The target is a bacterial ClpS core domain-containing adaptor protein.

Target sequence: MDADGEKSLILHNDNVNTFQFVIESLIDVCKHTTEQAEQCAYLVHYKGKCDVKQGSFDFLRPMRHELVERGLNATID

Starting nanobody, numbered sequentially like the target rather than by an antibody scheme: EVQLVESGGGQVETGGSLRLSCQASGSISSLALVAWFRQRPGKEREFVATIFNATGGITYGSSVKGRFTISRDNAKSTVYLQMNSLKPEDTAVYYCYAEYKRIPSWGQGTQVTVSS

In silico complex, binder last:
Amino acid sequence: MDADGEKSLILHNDNVNTFQFVIESLIDVCKHTTEQAEQCAYLVHYKGKCDVKQGSFDFLRPMRHELVERGLNATID
Amino acid sequence: EVQLVESGGGQVETGGSLRLSCQASGSISSLALVAWFRQRPGKEREFVATIFNATGGITYGSSVKGRFTISRDNAKSTVYLQMNSLKPEDTAVYYCYAEYKRIPSWGQGTQVTVSS
């Protein structure tokens, strides 16, 4: 792991959450535009995952935490 | 509580075209999105196309991009899937899907069969 490098916040597909819930969460938590969030919701459903934000671990950690609190499946890598 | 009814399925030869229709019980302008999925024999249900209400944004699965076109007619409360250059691997039950106030709804499906 590159401790000094840029990390990616990854949203993974689940079989529970609707497109609308994912879209609203990405706008609220990751500050996506509506268009960005729609594209990511599509990729999560179609490809199984989407890179939704990039930054340092400390920058991404609260975003990952909030997504997980909402019931979404998010990781940092 | 949105009711979705698909129509337009049938049998067609390779290279042919079909247009599927999905009629909603209410106004489609109140839906967050409308999408098409399909289930091929022996496979899991897979994404085909989506049209998002907020932006009018359209997305397609890679296997159908360039061949299929999703569109809507608000006056008729209907979403269409125009399927061109059909292949035997497009044989599937096609399902209309929508979300209204975070509640998903599925249609009953319409069979498309593409013969060689």

All structures and effects on binding described here are computational predictions, not measurements.

## Trial 1: positions 54 and 104

The starting nanobody, the initial working design, receives p.Ala54Val and p.Pro104Glu. Ala54 in CDR2 grazes the target's Thr34 and Glu38, while Pro104 in CDR3 rests against target Thr18. The variant is predicted to bind far worse and is dropped. It cannot be placed reliably on the target, and neither swap can be singled out as the cause.

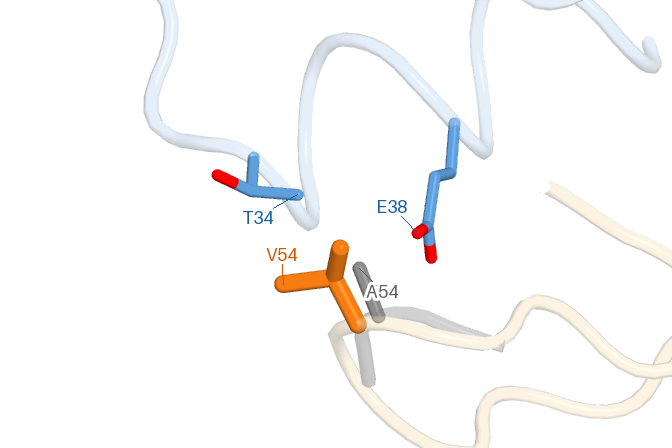
The p.Ala54Val swap near target Thr34 and Glu38, with the old side chain gray, the new one orange and target residues blue. In every panel, a dashed line is a polar contact in that particular model; the text follows the consensus of the predictions, so the two can differ.

## Trial 2: position 104

Here p.Pro104Leu alone replaces the proline beside target Thr18. Predicted binding is worse, so proline stays. No dependable binding mode emerges. Leucine is also nonpolar, which suggests that proline's compact ring or its restraint on the backbone matters.

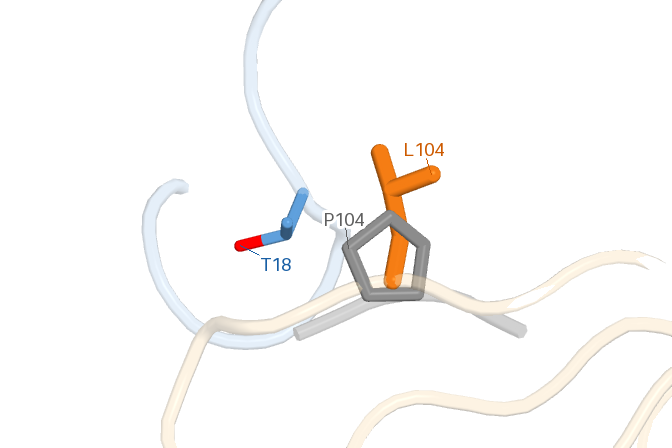
The p.Pro104Leu swap beside target Thr18.

## Trial 3: positions 33 and 101

This trial pairs p.Leu33Tyr in CDR1 with p.Lys101Arg in CDR3. Leu33 packs against target Phe19, and Lys101 only brushes target Gln20. The pair is predicted to bind far worse and is discarded. Its position on the target is uncertain. Tyrosine may crowd Phe19, although the arginine could also contribute.

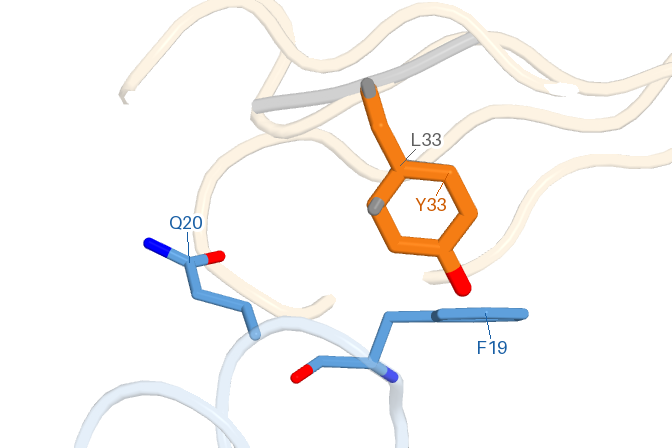
The p.Leu33Tyr variant overlaid on the earlier design's pose, with target Phe19 and Gln20.

## Trial 4: position 102

The swap p.Arg102Gly removes a CDR3 side chain that lies against target Gln20 and forms a salt bridge with target Glu24. The arginine's backbone also hydrogen-bonds to Gln20. The variant is predicted to bind about as well, and the working design is unchanged. Glycine makes only glancing contact with target Thr18 and Gln20, so the salt bridge appears dispensable, as ion pairs exposed to water often are.

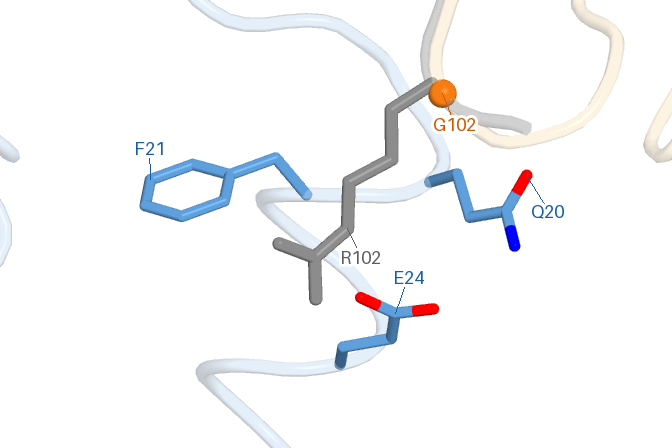
The p.Arg102Gly swap with target Gln20, Phe21 and Glu24.

## Trial 5: positions 33 and 102

The swaps p.Leu33Val and p.Arg102Val alter the leucine on target Phe19 and the arginine that engages target Gln20 and Glu24. This variant is predicted to bind better and becomes the working design. Val33 still meets Phe19, while Val102 gives up the polar bonds and sits against target Gln20 and Phe21. Covering that aromatic ring with a nonpolar group may be worth more than the salt bridge, but neither valine is tested alone.

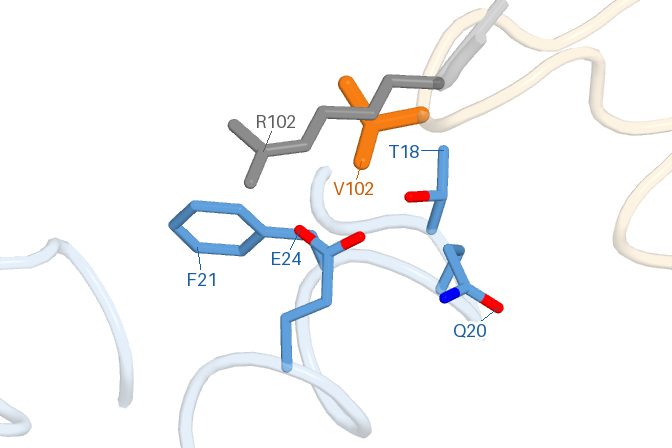
The p.Arg102Val swap with target Thr18, Gln20, Phe21 and Glu24.

## Trial 6: position 104

With both valines present, p.Pro104Leu again replaces the proline touching target Thr18. This time the variant is predicted to bind far worse, and it is set aside. The complex is again poorly defined. A loss in both backgrounds supports the idea that proline helps shape this end of CDR3.

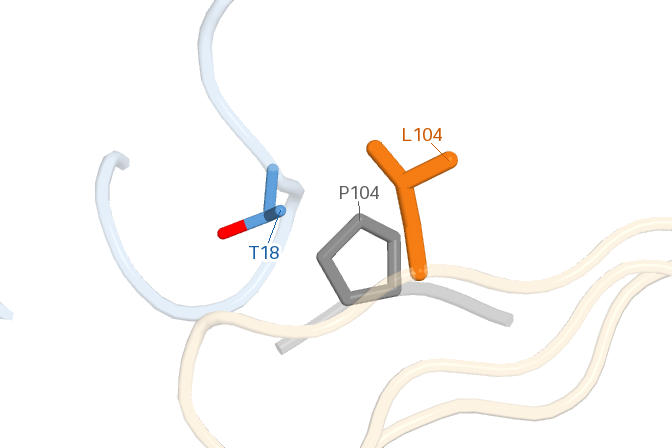
The p.Pro104Leu swap next to target Thr18.

## Trial 7: position 52

In CDR2, p.Phe52Leu replaces a ring that contacts the target's helical residues Phe19, Ile23 and Glu38. Far worse binding is predicted, and Phe52 is retained. The variant has no reliable placement. Leucine is hydrophobic but probably lacks the broad, flat surface needed to span these residues.

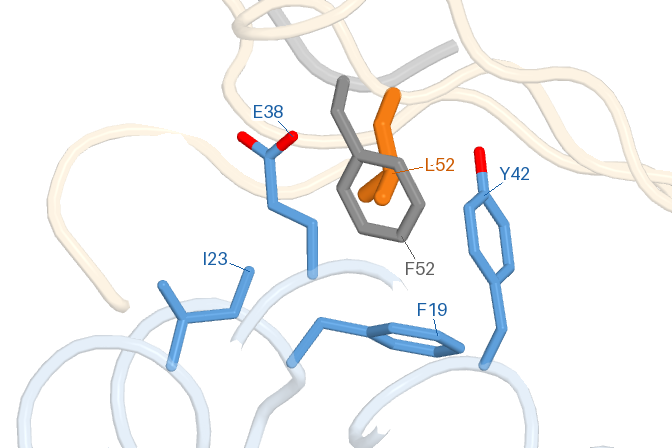
The p.Phe52Leu swap among target Phe19, Ile23, Glu38 and Tyr42.

## Trial 8: position 97

The swap p.Tyr97Gln changes a tyrosine at the base of CDR3 that leans on target Phe19. The variant is predicted to bind far worse and is not kept. How it would dock is unclear. A flexible amide is probably a poor substitute for a ring against this nonpolar side chain.

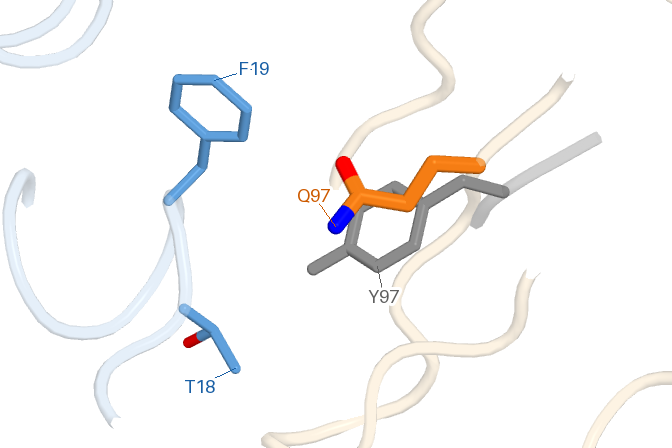
The p.Tyr97Gln swap near target Thr18 and Phe19.

## Trial 9: position 52

Next, p.Phe52Ile puts a β-branched residue in place of the ring on target Phe19, Ile23 and Glu38. It is predicted to bind far worse, leaving the working design intact. As with leucine, no convincing complex forms, suggesting that hydrophobicity alone is insufficient here.

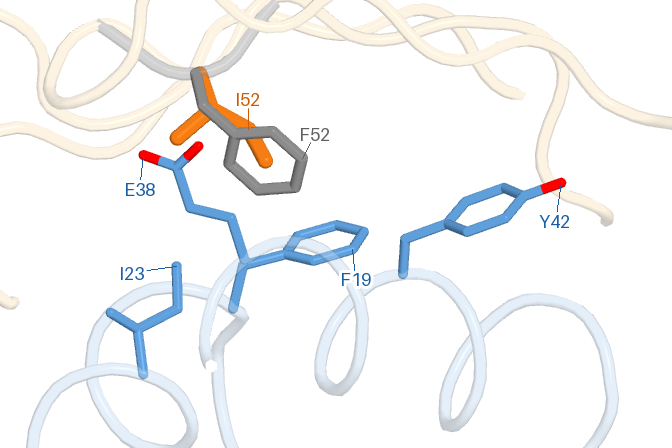
The p.Phe52Ile variant overlaid on the earlier design's pose, with target Phe19, Ile23, Glu38 and Tyr42.

## Trial 10: positions 52 and 97

Together, p.Phe52Ile and p.Tyr97Arg replace two binder rings that share target Phe19. Predicted binding is far worse, and both swaps are dropped. The docking is unresolved. Because the isoleucine already causes a large predicted loss alone, this trial says little about arginine.

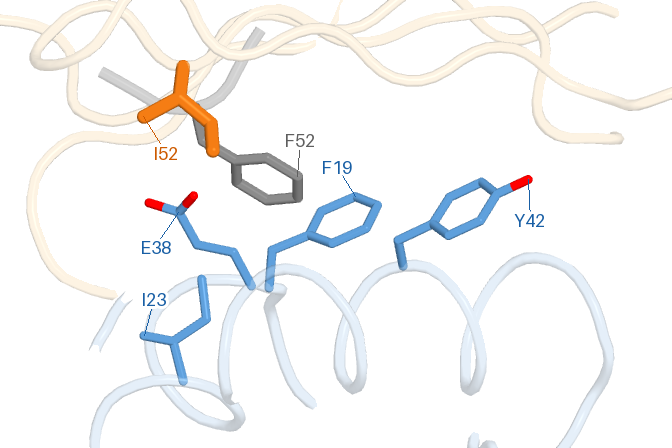
The p.Phe52Ile swap, with the variant overlaid on the earlier design's pose, among target Phe19, Ile23, Glu38 and Tyr42.

## Trial 11: position 59

The CDR2 swap p.Thr59Phe enlarges a residue that touches target Tyr42. The variant is predicted to bind far better and is adopted as the working design. Phe59 keeps the Tyr42 contact and also reaches Gln39, one turn back along the target helix. The ring probably buries surface that threonine is too small to cover.

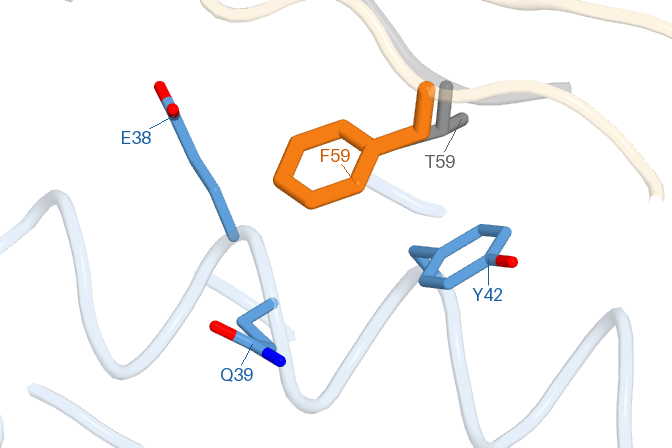
The p.Thr59Phe swap beside target Glu38, Gln39 and Tyr42.

## Trial 12: positions 97 and 104

In CDR3, p.Tyr97Glu and p.Pro104Asn replace the residues that meet target Phe19 and Thr18, respectively. The combination is predicted to bind far worse and is abandoned. No trustworthy arrangement is found. Both positions are sensitive to single swaps, so either the lost aromatic ring or the lost proline could be responsible.

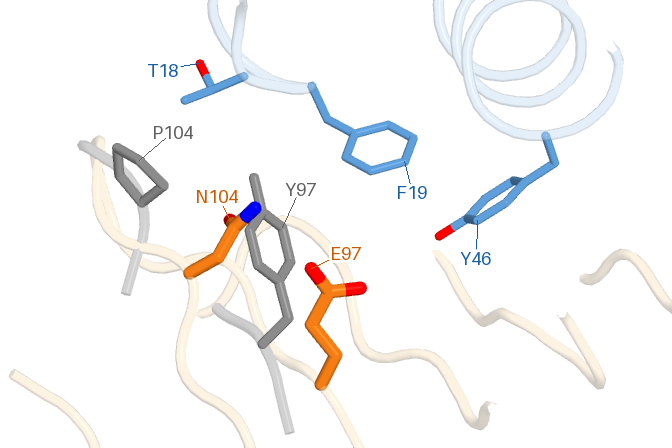
The p.Tyr97Glu and p.Pro104Asn swaps with target Thr18, Phe19 and Tyr46.

## Trial 13: positions 54 and 59

This trial combines p.Ala54Asn, at the fringe of target Thr34 and Glu38, with p.Phe59His, at the ring covering target Gln39 and Tyr42. The variant is predicted to bind worse, so neither swap is kept. Asn54 only skims target Gln20, Thr34 and Glu38, while His59 retains Tyr42 but loses Gln39. The smaller, more polar ring may cover the helix less well, though the asparagine's effect is not separated.

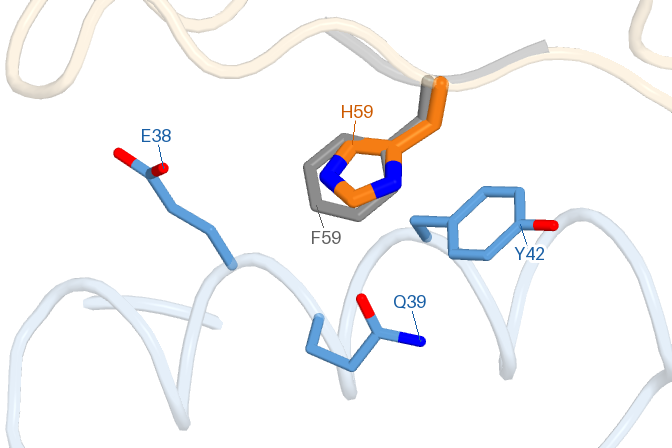
The p.Phe59His swap beside target Glu38, Gln39 and Tyr42.

## Trial 14: position 99

The swap p.Glu99Asn alters a CDR3 glutamate that lies against target Thr18 and Phe19 and hydrogen-bonds to the backbone of target Phe19 and Gln20. Binding is predicted to be far worse, and Glu99 stays. The variant cannot be positioned with confidence. Glutamate probably caps the exposed backbone NH groups where the target helix begins, a role less suited to a shorter, neutral side chain.

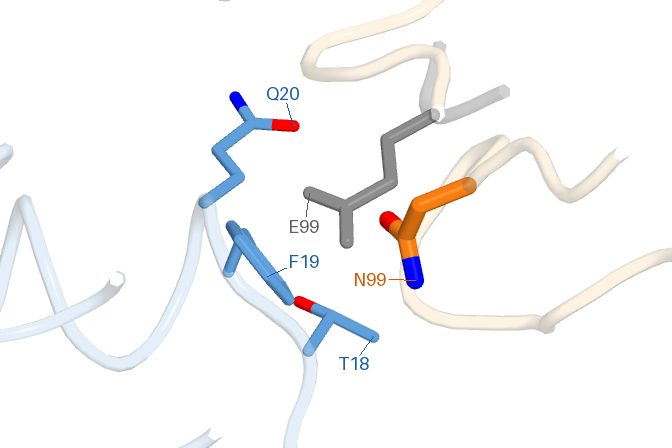
The p.Glu99Asn swap with target Thr18, Phe19 and Gln20.

## Trial 15: positions 32 and 52

Here p.Ala32Thr accompanies p.Phe52Arg. Ala32 in CDR1 sits against target Gln20, and Phe52 now touches target Tyr42 as well as Phe19, Ile23 and Glu38. The variant is predicted to bind far worse and is discarded. Its placement is doubtful. Losing the ring for a charged group fits the earlier losses at position 52, but the threonine's share is unknown.

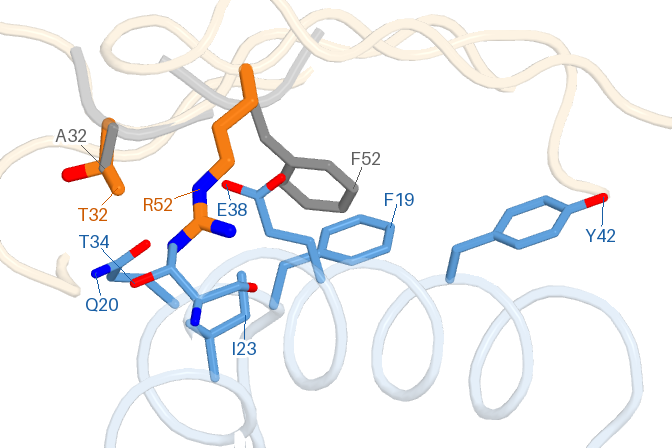
The variant with p.Phe52Arg and p.Ala32Thr overlaid on the earlier design's pose, with target Phe19, Gln20, Ile23, Thr34, Glu38 and Tyr42.

## Trial 16: positions 54 and 99

The swaps p.Ala54Asp and p.Glu99Gln change the alanine near target Thr34 and Glu38 and the glutamate bonded to the backbone of target Phe19 and Gln20. Far worse binding is predicted, and the working design stands. No clear binding mode results. Glutamine preserves length but removes the charge that may suit the helix start, while aspartate could repel Glu38. Either could explain the loss.

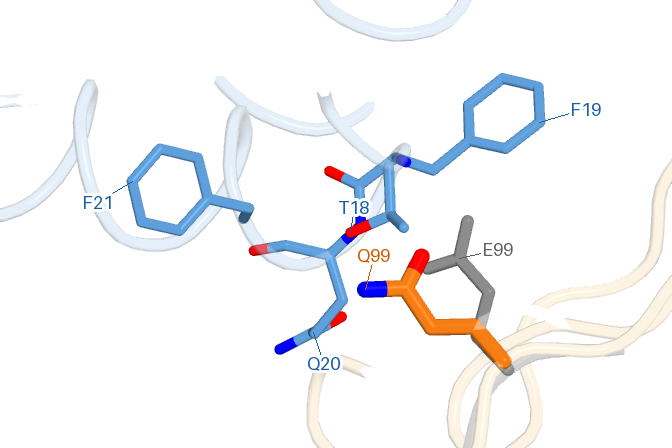
The p.Glu99Gln variant overlaid on the earlier design's pose, with target Thr18, Phe19, Gln20 and Phe21.

## Trial 17: positions 59 and 102

This trial applies p.Phe59Ile to the ring on target Gln39 and Tyr42, and p.Val102Thr to the valine on target Gln20 and Phe21. The pair is predicted to bind far worse and is not carried forward. Thr102 keeps the valine's partners, but Ile59 touches only Tyr42. That target tyrosine also loses its contact with binder Phe52 and its hydrogen bond to the backbone of binder Tyr60. These changes point toward position 59, although threonine's added polarity may contribute.

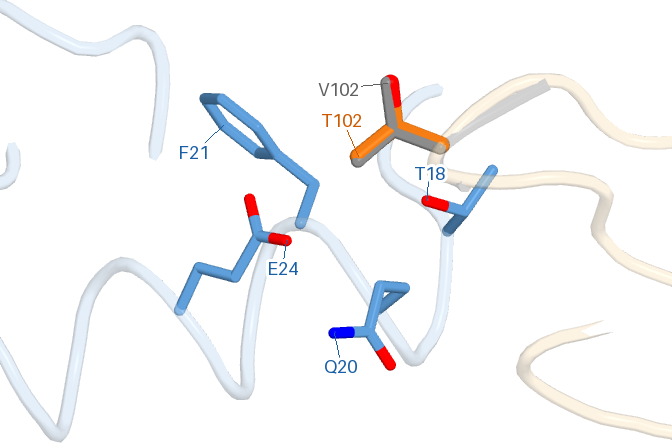
The p.Val102Thr swap with target Thr18, Gln20, Phe21 and Glu24.

## Trial 18: position 57

In CDR2, p.Gly57Asn adds a side chain where glycine scarcely reaches target Glu38. Predicted binding is essentially unchanged, so Gly57 stays. Asn57 hydrogen-bonds to Glu38, and binder Phe37 gains contact with target His45. The new bond may do little more than replace one with water.

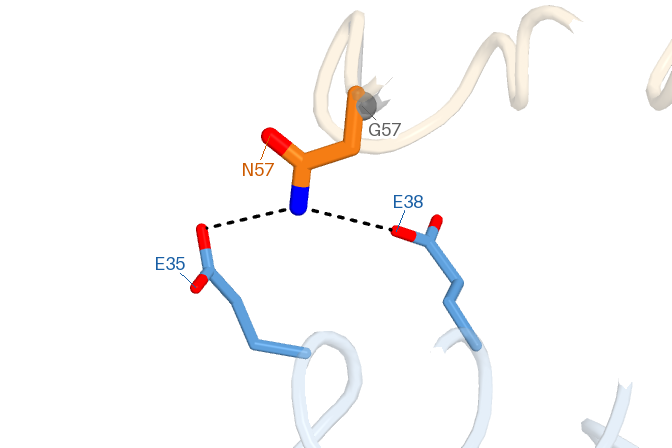
The p.Gly57Asn swap near target Glu35 and Glu38.

## Final design

The best design, from trial 11, carries p.Leu33Val, p.Thr59Phe and p.Arg102Val. It is predicted to bind far better than the starting nanobody, with moderate confidence in the modelled interface.

Final sequence: EVQLVESGGGQVETGGSLRLSCQASGSISSLAVVAWFRQRPGKEREFVATIFNATGGIFYGSSVKGRFTISRDNAKSTVYLQMNSLKPEDTAVYYCYAEYKVIPSWGQGTQVTVSS

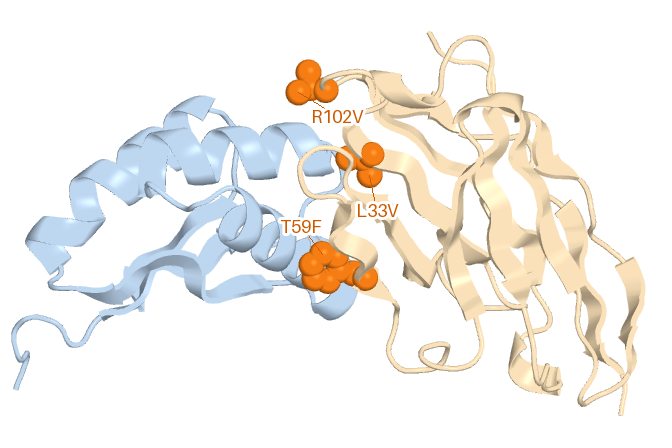
The final complex, with the target pale blue, the binder pale orange and side chains that differ from the start as orange spheres.

## What the predictions favor

The predictions favor a largely aromatic surface around target Phe19 and Tyr42. On the binder, that means phenylalanine at 52, tyrosine at 97 and phenylalanine at 59, which extends coverage to target Gln39. They also favor Glu99 against the backbone of target Phe19 and Gln20, and Pro104 beside target Thr18. Valines at binder positions 33 and 102 are favored as a pair, facing target Phe19 and Phe21, respectively.

Binder Phe37 and Phe47 add nonpolar contact, while Thr55, Tyr60 and Ser62 hydrogen-bond to target Glu38, Tyr42 and Tyr46, respectively. These binder positions are never varied, so their importance is untested.

The swaps to avoid are those that trade the binder's rings at 52, 59 or 97 for aliphatic or polar groups, neutralize Glu99 or replace Pro104. Neither the salt bridge to target Glu24 nor an extra hydrogen bond to target Glu38 offers a clear predicted benefit.